# Side-chain swaps in an antibody against a DinB family protein

A phenylalanine sits in a loop on the target, a DinB family protein from Terriglobia, at the site facing this antibody Fv. Every structure and binding verdict here comes from computation, not experiment.

Target: MRVTGVLVCALMACAARAQNPLVTTATQRYFNGVRRNLEASADAMPASKYGFRLTEGQMTFAEWLNHATQRNYSDCAVMKGESVPEAEKEAAKLKHKGEVSKALKESFAYCAEALQGMDDQKAISSPAMSNALLHVLVHNNEIYGNVVGYLRVCGFIPPSTARRGNQGKKD

Starting antibody: VH: EVKLVESGGGLVKPGGSLKLSCAASGFTFRRYEMSWVRQTADKRLEWVASILVLGHAYYSGSVKGRFTISRDIARNILYLQMSSLRSEDTAMYYCARTDPDTDGFDHWGQGTLVTVSS VL: DVVVTQTPLSLPVSLGDQASISCRSSEVKPNKEDALVIEWYLQKPGQSPKLLIYKVSNRAPGVPDRFSGSGSGTDFTLKISRVEAEDLGVYYCFDNLFGSAKFGGGTKLEIK

Structure prediction before any mutation:
Amino acid sequence: MRVTGVLVCALMACAARAQNPLVTTATQRYFNGVRRNLEASADAMPASKYGFRLTEGQMTFAEWLNHATQRNYSDCAVMKGESVPEAEKEAAKLKHKGEVSKALKESFAYCAEALQGMDDQKAISSPAMSNALLHVLVHNNEIYGNVVGYLRVCGFIPPSTARRGNQGKKD
Amino acid sequence: EVKLVESGGGLVKPGGSLKLSCAASGFTFRRYEMSWVRQTADKRLEWVASILVLGHAYYSGSVKGRFTISRDIARNILYLQMSSLRSEDTAMYYCARTDPDTDGFDHWGQGTLVTVSS
Amino acid sequence: DVVVTQTPLSLPVSLGDQASISCRSSEVKPNKEDALVIEWYLQKPGQSPKLLIYKVSNRAPGVPDRFSGSGSGTDFTLKISRVEAEDLGVYYCFDNLFGSAKFGGGTKLEIK
């Protein structure tokens, strides 16, 4: 019966629309992880070392964090449907711990708002949206991977390593 | 007790070379940034060079290209190889340890005197 | 290059006086956390320098609470609330900026 088949399809479409947000839930978890790691890295590096370059051809510690800040604004502006905030351009000029760290944390707060309004349908709604969602994770983790070396050379245990060691020593 | 003892200073002619040593004890040497700081006769202090925990070195502009900071982790010795010495390099040379919590030079040796003169 | 200027060059005092030493860095420290590279050292006669104040205002271990540091931007101050004989010597401000760390010229604290 065609009427019975249409009714069953309509009910299944309504049920499918109520599905849990699997992609955005995973994205939020990984975002929180990279945010925690980079913000803790910014705190752990002393102000005197924000100008340190691991090699002559690499960015300074400050410049790595400013790069994260800039891409947080550009990616998360796409997610929010907004023009890129002026803070994106201003981040490139920052060089001292207080201003670099503050700008980084503000850019992560901006992205946290963008992700709070995200769901799986919006995440796949366009190539630009999907690219922004994935790139904010990939780029921040690339930055963290680089700053791990900077921290170790200056004698500091990276945030993710410190958490594993603390869990292993918990008794 | 943290102890830093410099040696190897002396009289050298302009254009000459000299290697300073700093014997370290009382702490885990490989875990600390170490530096050379010098004091000229007018009592002015000048940071000279530092070596980071994993061995990366950096230098003041006044000595870059002429001096090399290095270390022997097994023997707990910090070095300063000085080359192309000039009269303005005449100073008392101190070995200093950076405390990672304060970021300051929390321990200094007693210094070794380098005199560069004709 | 960073230039660090101390004033005065000589500070004669009587025991028990308050003393104040100024340090100016050519590298502006716009925020409180940017200034956390400013340190103070004391060199007593015949001794090596010793860390007195780190990160603008924190006393190194064993430093009496009559010593205090403050400042922001380009201007930093070391104060001694009641000068004692053991406080005499040369005080150095240090801007611990990576790759271009600079000491001030020193301030000799001496008896009038």
């Amino acid at each position: 019966m065609r009427v019975t088949g249409v009714l069953v399809c309509a009910l299944m479409a309504c049920a499918a629309r109520a599905q849990n947000p699997l992609v955005t839930t995973a994205t939020q978890r990984y975002f929180n992880g990279v945010r925690r790691n980079l913000e803790a890295s910014a705190d752990a590096m002393p102000a005197s070392k924000y100008g340190f370059r691991l090699t002559e051809g690499q960015m300074t510690f400050a410049e790595w964090l400013n790069h994260a800040t800039q891409r947080n604004y550009s990616d998360c502006a796409v997610m929010k449907g907004e023009s890129v905030p002026e803070a994106e351009k201003e981040a490139a000029k920052l060089k001292h711990k207080g201003e670099v760290s503050k700008a980084l944390k503000e850019s992560f707060a901006y992205c946290a708002e963008a992700l709070q309004g995200m769901d799986d349908q919006k995440a796949i709604s366009s190539p630009a949206m999907s690219n922004a969602l994935l790139h904010v994770l990939v780029h921040n983790n690339e930055i963290y991977g680089n700053v791990v070396g900077y921290l170790r050379v200056c004698g500091f245990i990276p945030p993710s390593t410190a958490r594993r060691g603390n869990q292993g020593k918990k008794d | 007790e943290v102890k830093l003892v410099e040696s190897g200073g002396g009289l050298v002619k302009p254009g000459g070379s000299l290697k300073l040593s700093c014997a370290a004890s009382g702490f885990t040497f490989r875990r600390y940034e170490m530096s050379w700081v010098r004091q000229t006769a007018d009592k002015r202090l000048e940071w000279v060079a530092s070596i980071l925990v994993l061995g990366h070195a950096y230098y003041s502009g006044s000595v870059k290209g002429r001096f090399t900071i290095s270390r022997d982790i097994a023997r707990n010795i910090l070095y300063l190889q000085m080359s192309s010495l000039r009269s303005e390099d005449t100073a008392m040379y101190y070995c200093a340890r950076t405390d990672p919590d304060t970021d300051g030079f929390d321990h200094w040796g007693q210094g070794t005197l380098v005199t560069v003169s004709s | 290059d960073v230039v660090v200027t101390q004033t005065p060059l000589s500070l004669p005092v009587s025991l028990g006086d308050q003393a104040s030493i100024s340090c100016r860095s050519s590298e502006v420290k716009p925020n409180k956390e940017d200034a956390l590279v400013i340190e103070w050292y004391l060199q007593k006669p015949g001794q090596s320098p010793k860390l007195l104040i780190y990160k603008v205002s924190n006393r190194a271990p064993g430093v009496p609470d009559r010593f205090s540091g403050s400042g922001s931007g380009t201007d930093f101050t070391l104060k001694i609330s009641r000068v004692e004989a053991e406080d005499l010597g040369v005080y150095y401000c240090f801007d611990n900026l990576f790759g271009s760390a600079k000491f001030g010229g020193g301030t000799k604290l001496e008896i009038k």

Numbering runs sequentially along each chain. Each variant is compared with the template, the best design so far.

## Light-chain V37G/F98D

What is the predicted effect of V37G/F98D? Binding suffers. No reliable complex emerges. In the template, V37 (CDR-L1) rests against target A47 and S48, while F98 (CDR-L3) covers target K49, G51 and F52. Both swaps remove nonpolar surface, and either could be responsible.

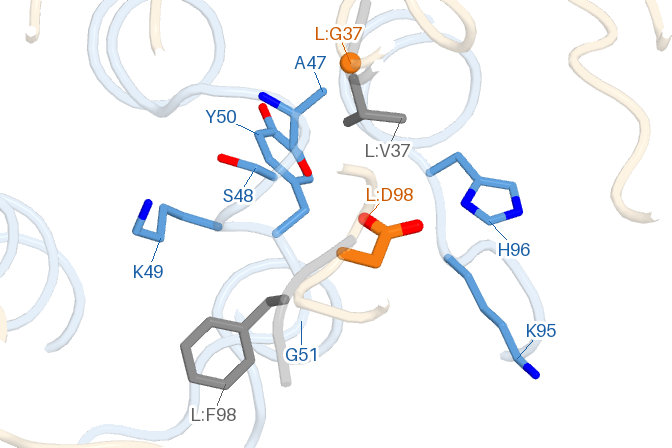
Light-chain V37G/F98D near target A47, S48 and K49, with old side chains gray, new ones orange and target residues blue. These views use one predicted model apiece and draw its polar contacts as dashes; only those that persist from model to model count as bonds in the text.

## Heavy-chain V53R

Is V53R likely to reinforce the interaction? Yes, and it is carried forward. In CDR-H2, valine lies against target C154 and G155. Arginine instead hydrogen-bonds to the G155 backbone, suggesting that this loop welcomes a donor.

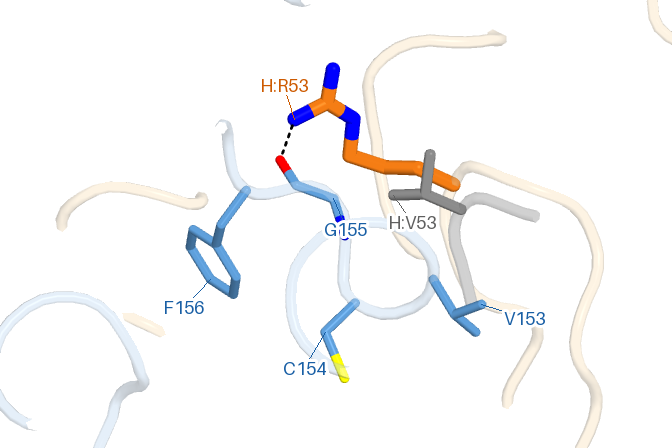
Heavy-chain V53R beside target C154 and G155.

## Light-chain L97N/F98Y

Which way does predicted affinity move with L97N/F98Y? It stays put, as does the template. Leucine only grazes target S48 and H96, so asparagine has little to lose. Tyrosine keeps phenylalanine's packing and its backbone hydrogen bond to target S48.

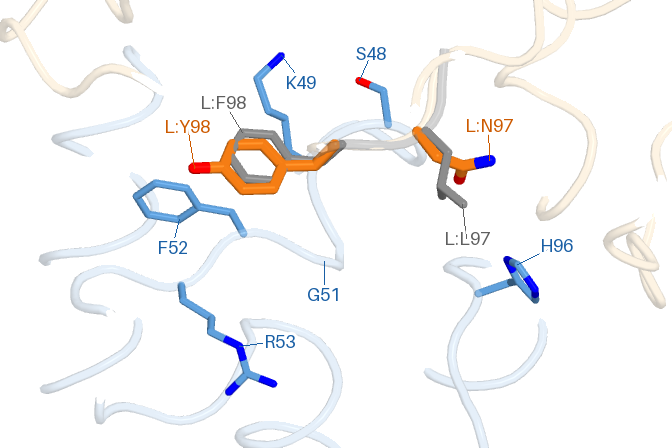
Light-chain L97N/F98Y near target S48, F52 and H96.

## Light-chain F98N

With F98N, is the antibody expected to hold on differently? Not really, so the template stands. Asparagine loses target K49 but keeps G51, F52 and the backbone bond to S48. The ring appears dispensable.

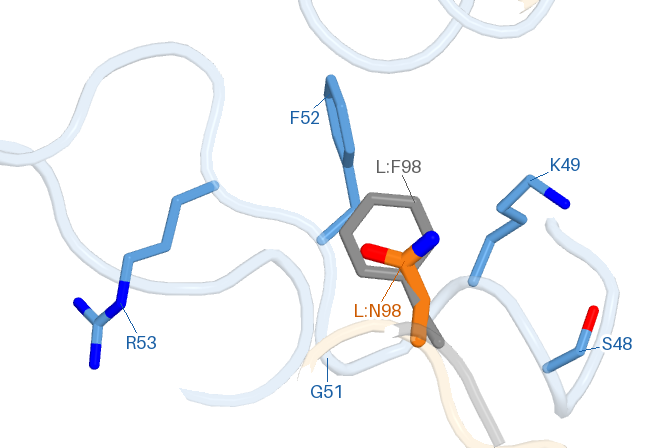
Light-chain F98N near target S48, G51 and F52.

## Light-chain D34P/N96R

How does D34P/N96R affect modelled binding? It suffers badly. No dependable pose is found. D34 (CDR-L1) hydrogen-bonds to the backbone of target G98 and E99, while N96 (CDR-L3) brushes target S48. Proline may distort its loop, or arginine may not fit.

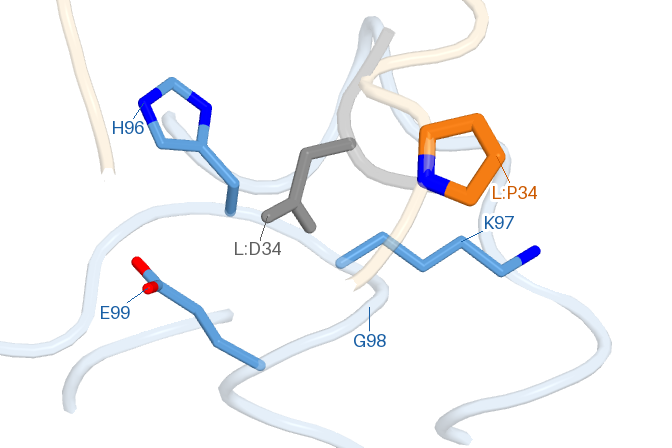
Light-chain D34P, laid onto the template's pose, near target H96, G98 and E99.

## Heavy-chain L54Y/H56V/D103L with light-chain E33Q

Are these swaps likely to strengthen the interaction? No, they probably undermine it severely. The complex cannot be modelled with confidence. In the template, heavy-chain L54 skims target R152 and V153, H56 meets target F52 and V153, and D103 bonds to target S48 and K49. Light-chain E33 touches target G98. No single cause can be separated out.

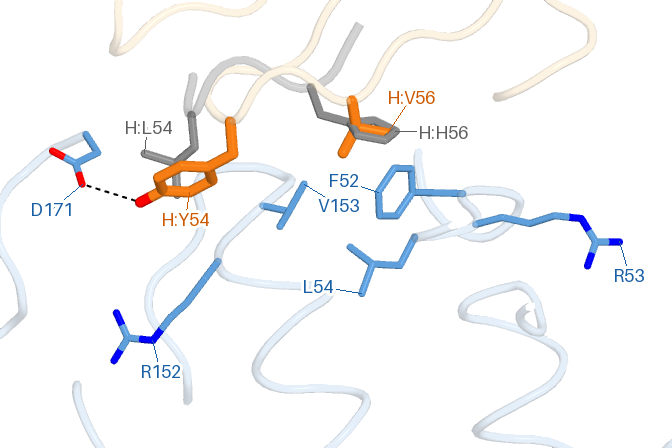
Heavy-chain L54Y/H56V near target F52, R152 and V153.

## Light-chain N31S/F98Y

Where does N31S/F98Y take computed affinity? Essentially nowhere, and neither swap is kept. Position 31 (CDR-L1) remains marginal, just reaching target G98, and tyrosine preserves the backbone bond to target S48.

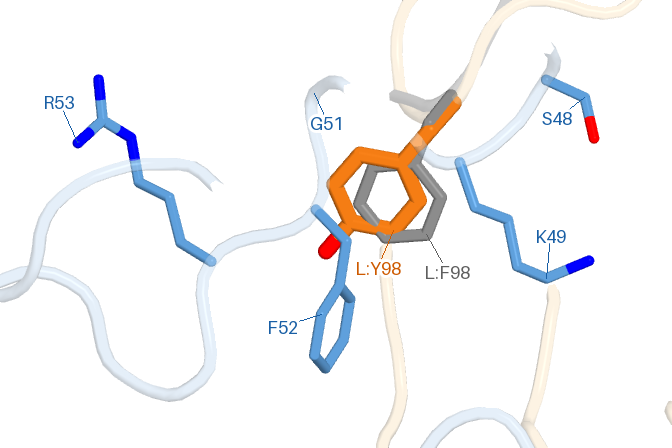
Light-chain F98Y near target S48, G51 and F52.

## Heavy-chain D103L

Does D103L alter the predicted grip? Not appreciably, so aspartate stays. This CDR-H3 swap gives up a hydrogen bond to target S48 and a salt bridge to K49 for packing on P46. Nonpolar contact may compensate, and this swap alone cannot explain the earlier four-swap failure.

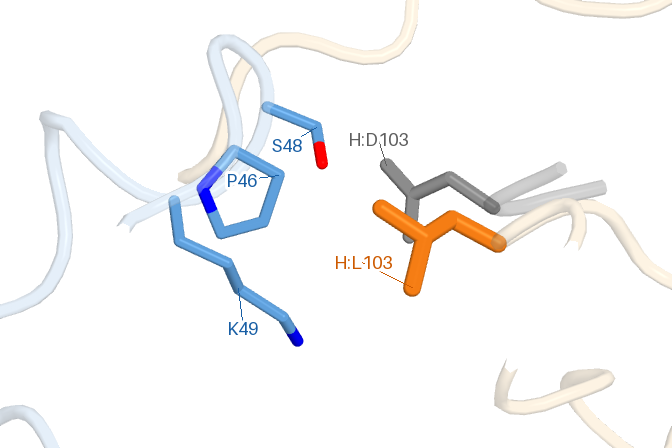
Heavy-chain D103L beside target P46, S48 and K49.

## Heavy-chain L52A with light-chain N31D

What effect is expected from these swaps? A strongly unfavourable one. No credible pose results. Heavy-chain L52 nestles against target F52, V153 and C154, where alanine would probably leave a gap. Light-chain N31D may also contribute by placing negative charge near target E99.

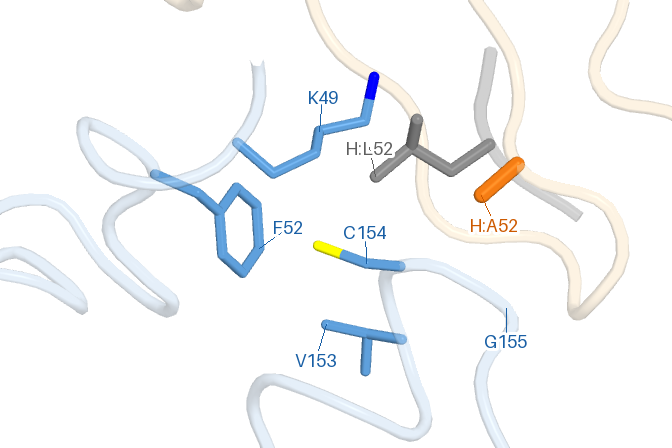
Heavy-chain L52A near target F52, V153 and C154.

## Light-chain D34S/F98Y

Is D34S/F98Y likely to reinforce binding? Yes, and both swaps join the template. Serine keeps contact with target H96 and the bond to the G98 backbone. It loses the E99 backbone bond but removes a like charge beside that glutamate. Tyrosine retains phenylalanine's contacts and appears in two neutral variants, so charge relief is the likelier, though unproven, explanation.

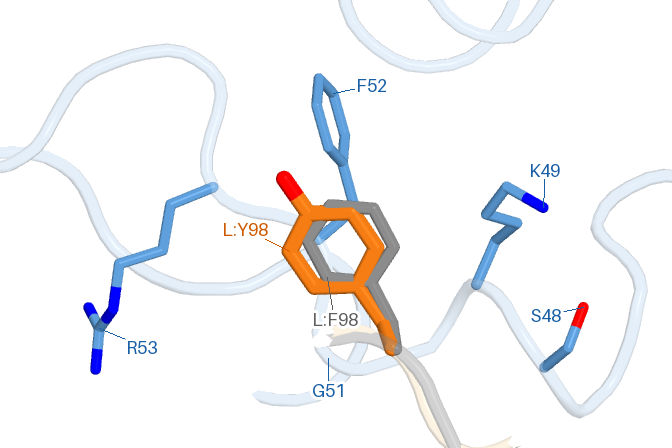
Light-chain F98Y near target S48, K49 and F52.

## Light-chain N31R/E33W

Which direction does predicted affinity take with N31R/E33W? Sharply downward. The pose becomes uncertain. Both template residues touch target G98, and E33 forms a salt bridge with target K97, despite sitting near acidic D43. Losing that bridge or crowding the helix could be the cause.

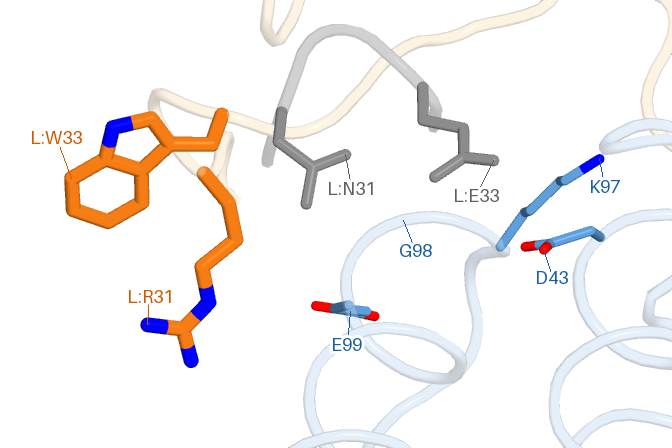
Light-chain N31R/E33W, laid onto the template's pose, near target D43, K97 and G98.

## Heavy-chain P100K with light-chain K29Y

Should this variant hold on any differently in the model? Yes, it holds better and becomes the template. Neither original residue makes a lasting contact. Now heavy-chain K100 (CDR-H3) lies against target F156, and light-chain Y29 (CDR-L1) against target H96. Either new contact could supply the gain.

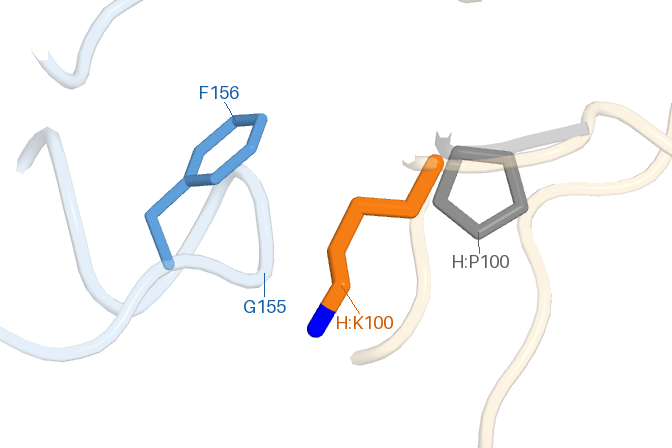
Heavy-chain P100K beside target G155 and F156.

## Light-chain N31S

What is the computed effect of N31S on this template? Binding improves, and serine is kept. Asparagine rests on target G98, whereas serine hydrogen-bonds to target E99, as light-chain S34 now does too. The earlier, neutral variant with N31S still carries light-chain D34, so the benefit may depend on its neighbours.

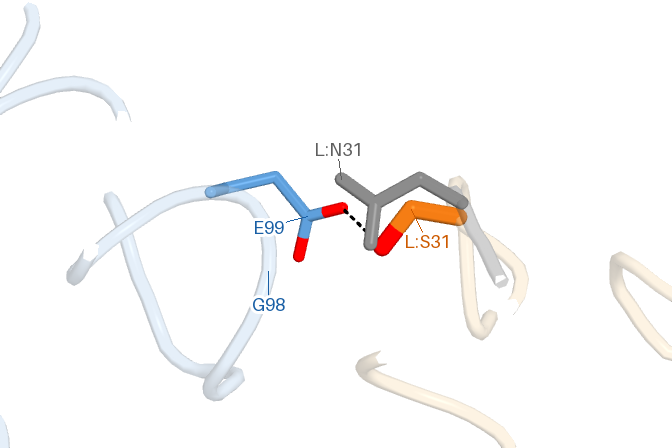
Light-chain N31S beside target G98 and E99.

## Heavy-chain T28D/G55R/D101E with light-chain L36D

Are these swaps likely to reinforce the interaction? Yes, and all are carried forward. The heavy-chain positions make no steady target contact before or after, and light-chain 36 only grazes target A47. Elsewhere, heavy-chain R53 shifts from target G155 to a backbone bond with V153, and heavy-chain K100 bonds to the G155 backbone. The effect may be indirect, since the swapped residues' own contacts do not explain it.

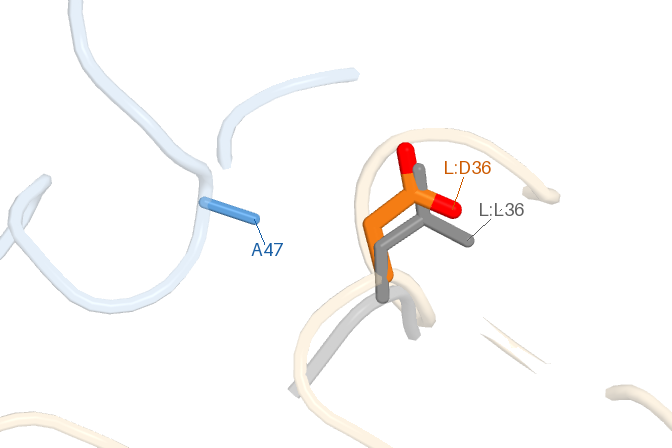
Light-chain L36D beside target A47.

## Heavy-chain R30T with light-chain V37F

Which way do these swaps move modelled affinity? Downward. Heavy-chain R30T (CDR-H1) loses a hydrogen bond to the backbone of target D171. Light-chain F37 reaches only the same target A47 and S48 as valine, while light-chain N96 loses target S48 and light-chain S31 loses its backbone bond to E99. Shorter reach or added bulk could be to blame.

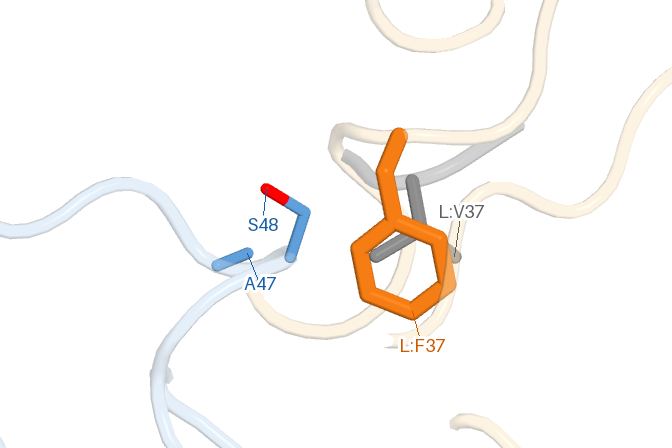
Light-chain V37F beside target A47 and S48.

## Heavy-chain E33K/K100D with light-chain Y29R/N96K

Is this variant expected to hold on differently? Yes, it loses its hold badly. No trustworthy complex forms. Heavy-chain E33K turns a salt bridge with target K49 into likely repulsion, and K100D removes a donor to target G155. Light-chain Y29R and N96K replace residues lying against target H96 and S48, respectively. Any of these could contribute.

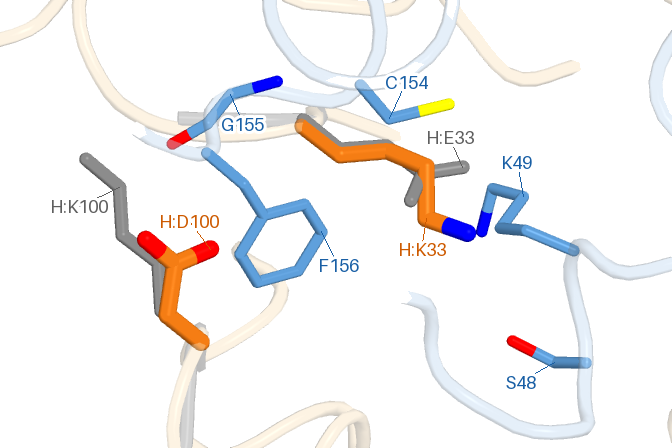
Heavy-chain E33K/K100D, laid onto the template's pose, near target K49 and G155.

## The resulting design

The best design carries heavy-chain T28D/V53R/G55R/P100K/D101E and light-chain K29Y/N31S/D34S/L36D/F98Y. It is predicted to bind far better than the start, with a confidently modelled interface.

Final antibody: VH: EVKLVESGGGLVKPGGSLKLSCAASGFDFRRYEMSWVRQTADKRLEWVASILRLRHAYYSGSVKGRFTISRDIARNILYLQMSSLRSEDTAMYYCARTDKETDGFDHWGQGTLVTVSS VL: DVVVTQTPLSLPVSLGDQASISCRSSEVYPSKESADVIEWYLQKPGQSPKLLIYKVSNRAPGVPDRFSGSGSGTDFTLKISRVEAEDLGVYYCFDNLYGSAKFGGGTKLEIK

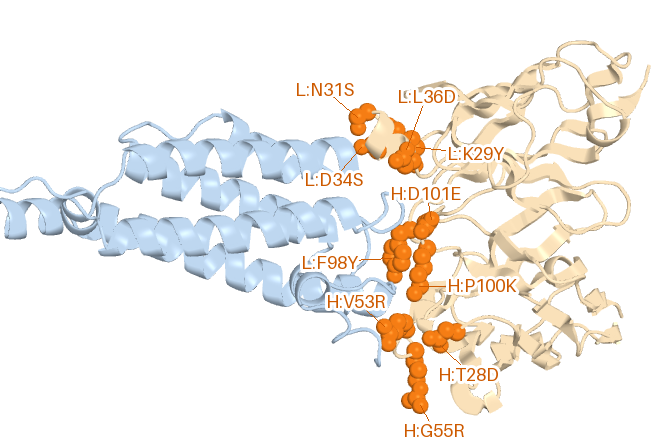
The final complex, with the target pale blue, the antibody pale orange and side chains that differ from the start as orange spheres.

## What this target wants

Around target F52 and V153, the predictions favour keeping heavy-chain L52 and H56 for packing. Along the nearby backbone, at target G155 and D171, they favour long donors: heavy-chain R30, R53 and K100.

Target K49 pairs with acidic heavy-chain E33, while heavy-chain 103 tolerates aspartate or leucine. Light-chain 98 bonds to target S48 through its backbone and accepts phenylalanine, tyrosine or asparagine. At target K95 to E99, the favoured light-chain residues are acidic E27, aromatic Y29 and small hydroxyl-bearing serines at 31 and 34.

The predictions argue against acids beside target E99, positive charge facing K49, shrinking heavy-chain L52, resizing light-chain V37, and bulky or basic replacements at light-chain 31, 33 and 96. These cautions come from combined swaps, so each remains an inference.